# Building a minibinder against an archaeal GINS family protein

The target is a DNA replication complex GINS family protein from a Nitrososphaerales archaeon, and the sequence shown may be one domain of it. The binder is a 66-residue minibinder.

Target sequence: MSKLDKELSIVGFLKDYEAGFLLMPVKVIIKQDLPRIDVGSVNLPEVHEGDVIEVPRWVADIMVKMGFAEIQEESIDLDLFKALSREKMQDPSQISTLKGDFYPRMKIQIKSMKSMMERDESLKEAYEKFSSSAYDLIALRMSKLLYLAGSSSLSPDLERKIAPEEKVLFEIIRSTIEDWRKAILEVE

Starting binder sequence: MRRRLREVILEAAATLQEEDKESLKRLEKEAENGEISERTYERYKKLVDDMAEFLKEFLKALEEED

Predicted structure:
């Protein structure tokens, strides 16, 4: 019922956020010389091996796949390991801080590893380990978010700790819980 | 050597273009089913179209440097 009444579904928000992520600048180091490329809104200057430039992430992803650049950011594998370790160490009522771009980066890695594993079976174990860790992190954080959504009071720093994808889910759940409580307790 | 490098790049480009087409088909069905808004579909369609156009010009620029 309420799904049809809302302009943005959670799936629609997540896809909109993913599109926005692909538009964000990211630093790349150039691995091979490239001439100037001007396409629509993208103006890639002439660059030489060793140059560091900022480009939209979707441009960076293409350049990396073609062997012309390397993205300058921390490994998502390491970020997942650290995130899962921190989350396991925290009390069930406490959620740890997750980088705002974590889920889009994780999704890209899962897709990449799945594609590579389908062509090279020796990579299957790495893919399964990464996927299992991703599911474990999501499950653990979801459990904590559900607990917090039902809480009578919230820490003022919660917004800084959760990813945008989680914030939209959390707000929907908490709003639904509050509506339910109001209806149950409301006296005519 | 140059030919082989270009052939590898062209094969990678064809793969990316096919993945883009499959993504658009999926998104179109999701929009028809009401799972995502028309605005979300149009935003993604524009992004995929931009990616395809960039890839074509990227390959073209590499050929002109040869």
């Amino acid at each position: 019922m309420s799904k049809l009444d809302k302009e943005l579904s959670i799936v629609g928000f997540l896809k909109d956020y993913e599109a926005g992520f692909l538009l964000m600048p990211v630093k790349v180091i150039i691995k091979q010389d490239l001439p100037r490329i001007d396409v629509g809104s993208v103006n890639l200057p002439e660059v030489h091996e060793g140059d560091v430039i900022e480009v939209p992430r979707w441009v960076a992803d293409i350049m990396v796949k073609m062997g012309f650049a390397e993205i300058q950011e921390e490994s998502i594998d390491l970020d997942l390991f650290k995130a899962l370790s921190r989350e396991k160490m925290q009390d069930p009522s406490q959620i740890s801080t997750l980088k705002g771009d974590f889920y889009p980066r994780m999704k890209i890695q899962i897709k990449s590893m799945k594609s590579m594993m389908e062509r090279d079976e020796s990579l299957k174990e790495a893919y399964e380990k990464f996927s299992s860790s991703a599911y474990d992190l999501i499950a653990l954080r979801m459990s904590k978010l559900l607990y917090l959504a039902g809480s009578s009071s919230l820490s003022p720093d919660l917004e800084r700790k959760i990813a945008p994808e989680e914030k939209v889910l959390f707000e929907i759940i908490r709003s639904t819980i509050e509506d339910w409580r109001k209806a149950i307790l409301e006296v005519e | 050597m140059r030919r082989r490098l270009r052939e590898v790049i062209l094969e990678a480009a064809a793969t990316l273009q096919e993945e883009d087409k499959e993504s658009l088909k999926r998104l179109e069905k999701e929009a028809e089913n009401g799972e995502i808004s028309e605005r979300t579909y149009e935003r993604y369609k524009k992004l995929v179209d931009d990616m395809a156009e960039f890839l074509k010009e990227f390959l073209k620029a590499l050929e002109e440097e040869d």

No laboratory binding data support the outcomes described here; like the structures, they are computed predictions.

The site on the target combines a greasy groove with a charged rim. W58, V59, I62 and M66 on target helices, I37 and V39 on strands, and L34 and F68 in loops supply most of the nonpolar surface. K15, D16 and E18, on another target helix, supply charge. The binder lays two helices across this surface. Its helix 1 touches M66, F68 and K65 and places E30 near K15. A short loop leads into helix 2, which runs from the charged rim at T40 down into the groove at L47, F54 and F58.

## The loop and the middle of helix 2

The first variant carries I36K. In the starting design, I36 sits in the binder's loop and rests against the target's K15. The substitution is predicted to weaken binding by a wide margin. The model no longer settles on a trustworthy pose, so there are no new contacts to read. A likely reason is charge: a lysine here would face another lysine.

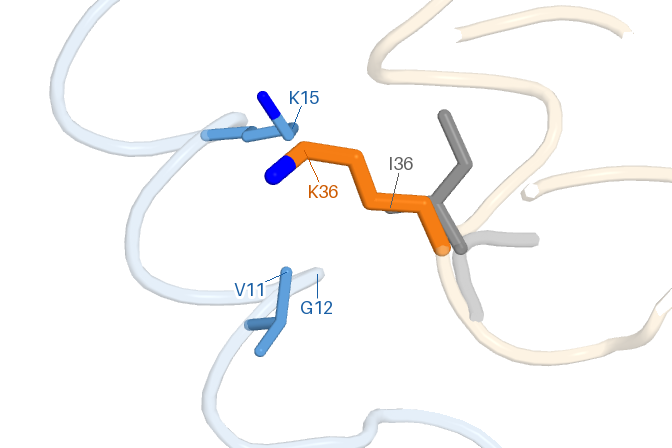
Close-up of I36K, with the old side chain in gray, the new one in orange and target residues V11, G12 and K15 in blue. In every panel, a dashed line is a polar contact in that particular model; the text counts only contacts that most of the models share.

Next comes L47S, made on the starting design. L47 lies on helix 2 and covers the target's L22 and W58. Computed binding goes down sharply, and again no reliable pose emerges. Serine is small and polar, which probably suits this nonpolar patch poorly.

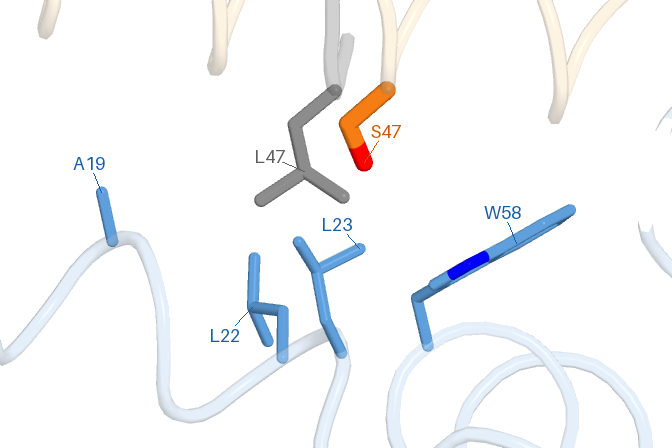
Close-up of L47S with target residues A19, L22, L23 and W58.

The same position is then tried with L47A, which removes the same leucine contacts with L22 and W58 but stays nonpolar. This variant scores below the best design so far, a plain loss, though a smaller class of loss than with serine. Its pose is also uncertain. Alanine presumably leaves too little side chain to cover the patch.

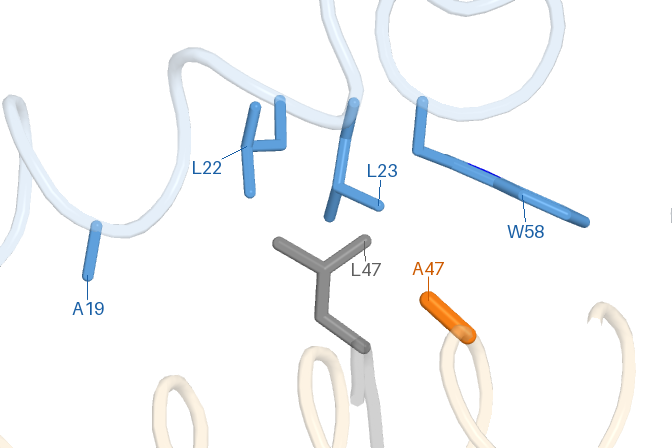
Close-up of L47A with target residues A19, L22, L23 and W58.

F54Y alters an aromatic residue deep in the groove, where F54 contacts the target's I37, V42, W58, V59 and I62. The substitution is predicted to diminish binding greatly, with no dependable pose. Tyrosine keeps the ring but adds a hydroxyl, and that polar group is likely unwelcome among so many nonpolar neighbors.

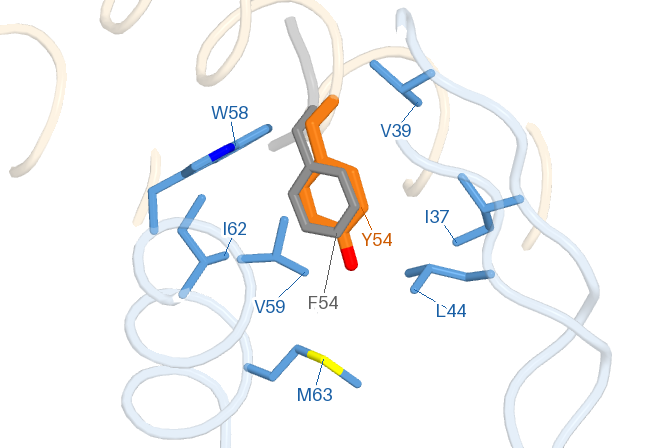
Close-up of F54Y with target residues I37, V39, L44, W58, V59, I62 and M63.

## Along helix 2, from rim to groove

The next variant joins T40V + F58M, still on the starting design. T40, at the rim, touches the target's K15 and D16 and hydrogen-bonds to D16. F58, in the groove, touches L34, I37, M66 and F68. Together the two substitutions are predicted to boost binding by a large margin, and both are carried forward. V40 still lies against K15 and D16 without the hydrogen bond, while M58 meets the same four target residues as F58 did. The hydrogen bond therefore seems dispensable in this pairing, but the gain can't be divided between the two changes.

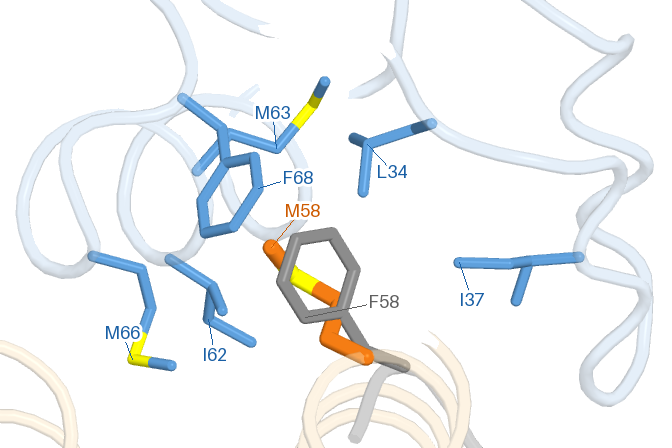
Close-up of F58M with target residues L34, I37, I62, M63, M66 and F68.

F54Y returns on this new background, where F54 now reaches the target's I37, V39, L44, W58, V59, I62 and M63. Once more it scores far below the best design so far in the model's ranking, and the pose is lost. The earlier inference still fits: the added hydroxyl has only nonpolar company.

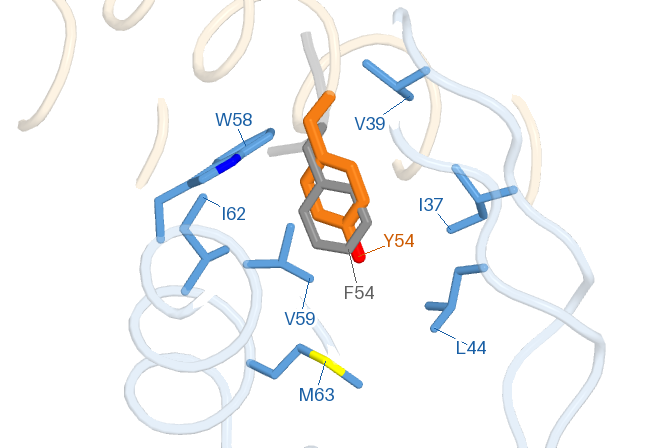
Close-up of F54Y on the newer background, with target residues I37, V39, L44, W58, V59, I62 and M63.

M51W + E53L changes two nearby helix 2 residues. M51 lies against the target's W58 and I62, and E53 lies against V39. For the pair, computed binding falls steeply and no pose can be trusted. The bulk of tryptophan may be hard to fit here, but neither substitution is tested alone, so the blame stays shared.

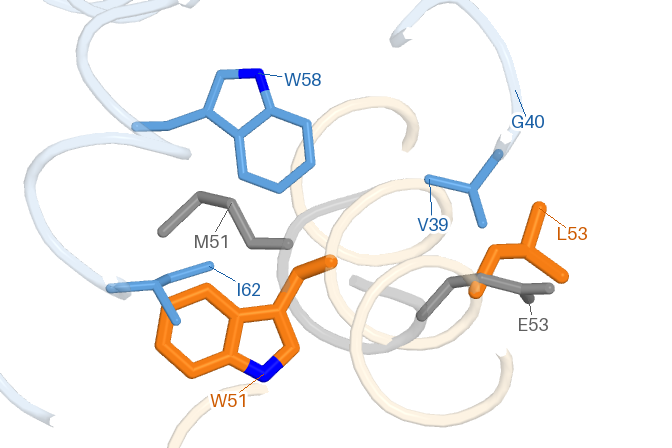
Close-up of M51W + E53L with target residues V39, G40, W58 and I62.

M58S revisits a position changed earlier. M58 touches the target's L34, I37, M66 and F68. This variant is predicted to weaken binding severely, again without a usable pose. Serine is too short and too polar, most likely, to replace a long nonpolar side chain in this part of the groove.

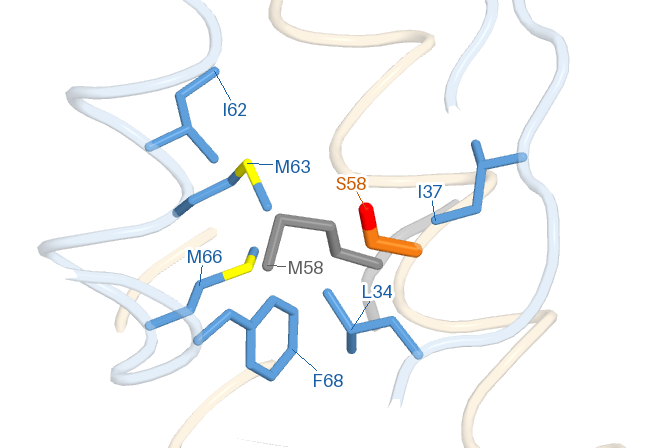
Close-up of M58S with target residues L34, I37, I62, M63, M66 and F68.

## The connecting loop and helix 1

E35L moves to the loop between the helices, where E35 makes only a slight approach to the target's S9. The substitution is predicted to strengthen binding, a plain gain, and it joins T40V and F58M in the best design so far. L35 now lies against the target's V11, and its backbone hydrogen-bonds to S9 and to the backbone of G12. Exchanging a charged side chain for a greasy one beside V11 is a reasonable explanation.

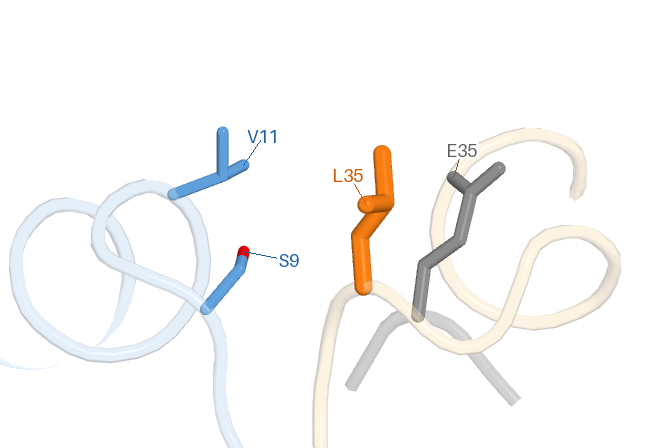
Close-up of E35L with target residues S9 and V11.

E30R reverses a charge near the end of helix 1. E30 forms a salt bridge with the target's K15 and also touches V11. Here computed binding goes down by a large margin. R30 keeps only marginal contact with V11 and K15, and the salt bridge is gone. Two positive charges now face each other, which probably accounts for much of the loss.

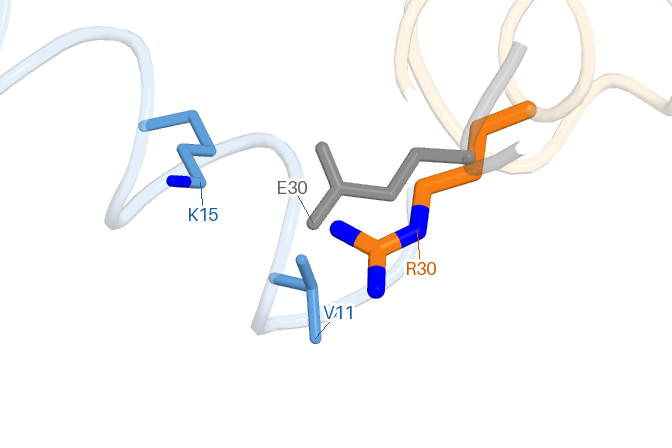
Close-up of E30R with target residues V11 and K15.

A12Y puts a large aromatic residue on helix 1 where the small A12 rests against the target's M66. The variant scores far below the best design so far, by prediction. Y12 actually gains neighbors, touching I62, K65 and M66, yet the binder's L16 loses its own contacts with K65 and M66. The larger side chain may simply displace its surroundings.

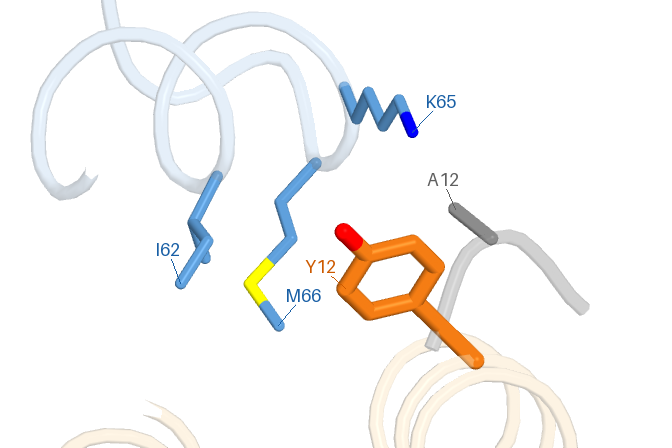
Close-up of A12Y with target residues I62, K65 and M66.

T15Y + M51I pairs one substitution on each helix. T15 hydrogen-bonds to the target's R119, and M51 covers W58 and I62. The pair is predicted to diminish binding greatly. Y15 ends up only loosely near K65 and S115, while I51 keeps both of M51's contacts. Tyrosine's size could be a poor match at position 15, but this variant doesn't separate the two effects.

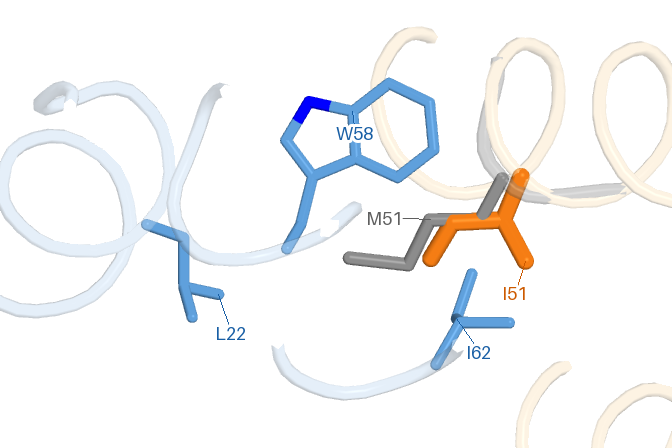
Close-up of M51I, from the variant that also carries T15Y, with target residues L22, W58 and I62.

## The chain start, M51 and the quieter positions

R2T + M51I brings back the isoleucine with a different partner. R2, near the start of the chain, has no lasting contact with the target, whereas M51 again covers W58 and I62. Computed binding goes down, plainly but not drastically. T2 also stays clear of the target, and I51 keeps M51's contacts. Suspicion leans toward M51I because R2 is so remote, but the contacts at these two positions don't explain the loss.

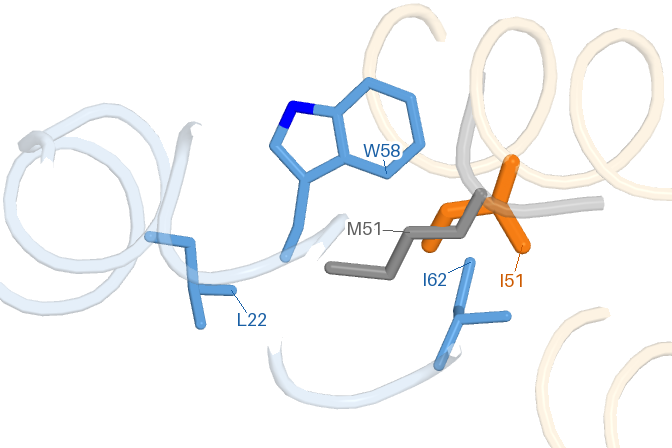
Close-up of M51I, from the variant that also carries R2T, with target residues L22, W58 and I62.

L59Q concerns a helix 2 residue that only grazes the target's M66. The substitution is predicted to weaken binding, again by a plain margin. Q59 has no lasting contact with the target. A polar side chain may be less suited to the edge of a nonpolar area, though so slight a contact explains little.

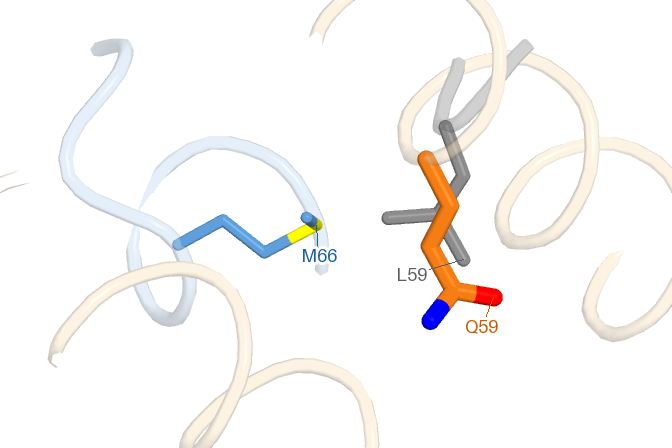
Close-up of L59Q with target residue M66.

D20N falls on helix 1, at a residue that doesn't touch the target. This variant scores above the best design so far, a plain predicted improvement, and D20N is carried forward with T40V, F58M and E35L. N20 doesn't reach the target either. The binder's L16 picks up a contact with I62, but nothing in the contacts shows why this substitution should help.

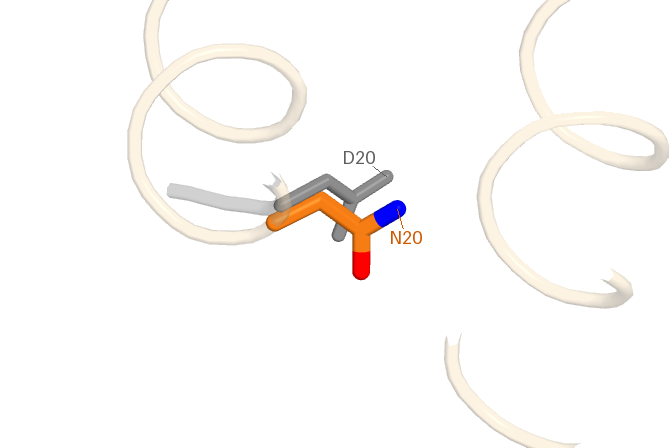
Close-up of D20N, where no target residue is close enough to be drawn.

## Polar contacts at R119, E18 and K15

T15I tests position 15 by itself, replacing the threonine that hydrogen-bonds to the target's R119. Predicted binding is essentially unchanged, and the substitution isn't kept. I15 rests against R119 instead. Nonpolar contact appears to compensate for the missing hydrogen bond.

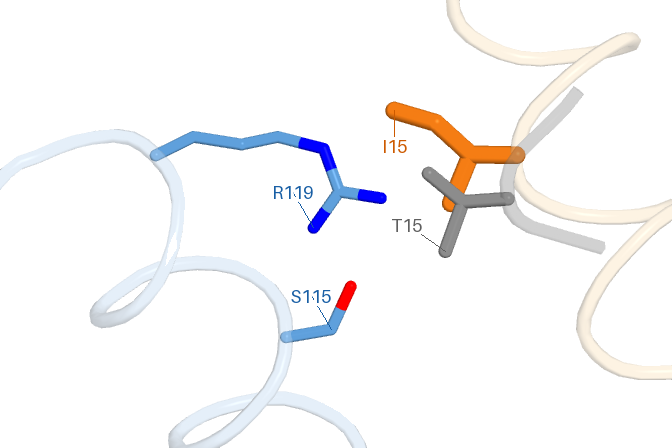
Close-up of T15I with target residues S115 and R119.

Y44N removes a helix 2 tyrosine that touches the target's K15 and E18 and hydrogen-bonds to E18. The variant scores level with the best design so far, which stays as it was. N44 retains contact with K15 but loses E18. That hydrogen bond therefore seems to contribute little to the prediction.

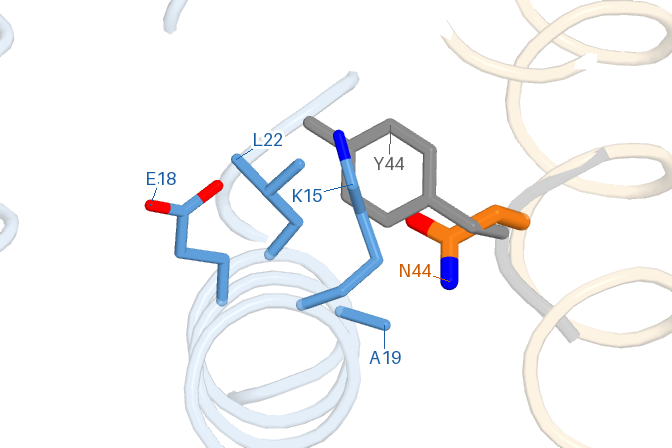
Close-up of Y44N with target residues K15, E18, A19 and L22.

E30D shortens the acid that bridges to the target's K15 and touches V11. Computed binding holds steady, and E30 remains in place. D30 loses the V11 contact but preserves the salt bridge, which suggests that the negative charge matters more than the extra length.

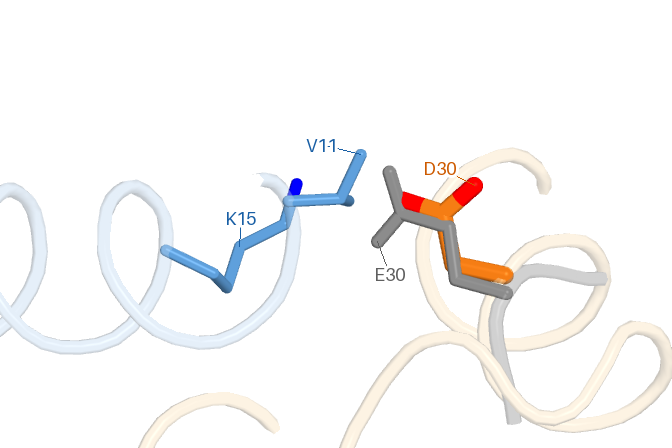
Close-up of E30D with target residues V11 and K15.

The best design overall therefore carries T40V, F58M, E35L and D20N. It is predicted to bind far better than the starting design, and its modelled interface is confident.

Final binder sequence: MRRRLREVILEAAATLQEENKESLKRLEKEAENGLISERVYERYKKLVDDMAEFLKEMLKALEEED

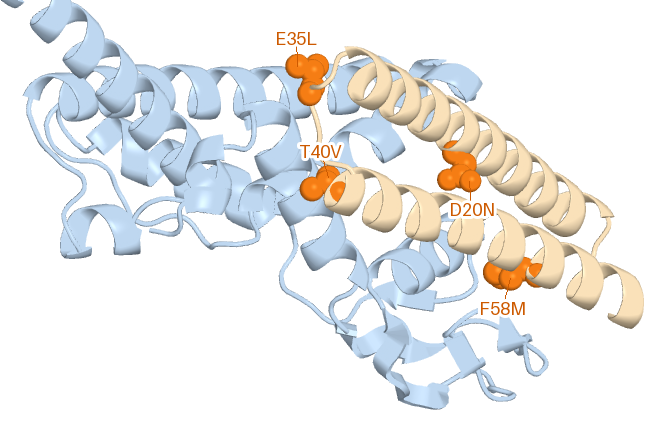
The whole final complex, with the target in pale blue, the binder in pale orange and the side chains that differ from the start as orange spheres.

## What this target wants from a binder

The predictions favor a nonpolar ridge along helix 2, set into the groove around the target's I37, W58, I62 and M66. Position 47 calls for leucine's size as well as its greasiness, since both alanine and serine lose. Position 54 favors phenylalanine without a hydroxyl. Position 58 favors a large nonpolar side chain: serine fails there, while methionine appears in a strong pair whose credit is shared with T40V. Methionine looks like the safest choice at position 51, though its replacements were only tried alongside other changes.

In the loop, leucine at position 35 suits the target's V11, and a lysine at position 36 is best avoided near K15. Position 30 wants a negative charge to meet that same K15; either acid serves, and arginine does not.

On helix 1, position 12 favors a small residue over tyrosine. Position 15 accepts threonine or isoleucine, while tyrosine remains doubtful because it was tested only in a pair. Position 44 tolerates tyrosine or asparagine. Leucine is preferred to glutamine at position 59 and asparagine to aspartate at position 20, but the contacts explain neither preference well.

More broadly, the predictions favor filling the groove with nonpolar side chains of the right size and placing negative charge opposite K15. They warn against polar groups in the groove, positive charge near K15, and the assumption that more contacts always mean stronger predicted binding.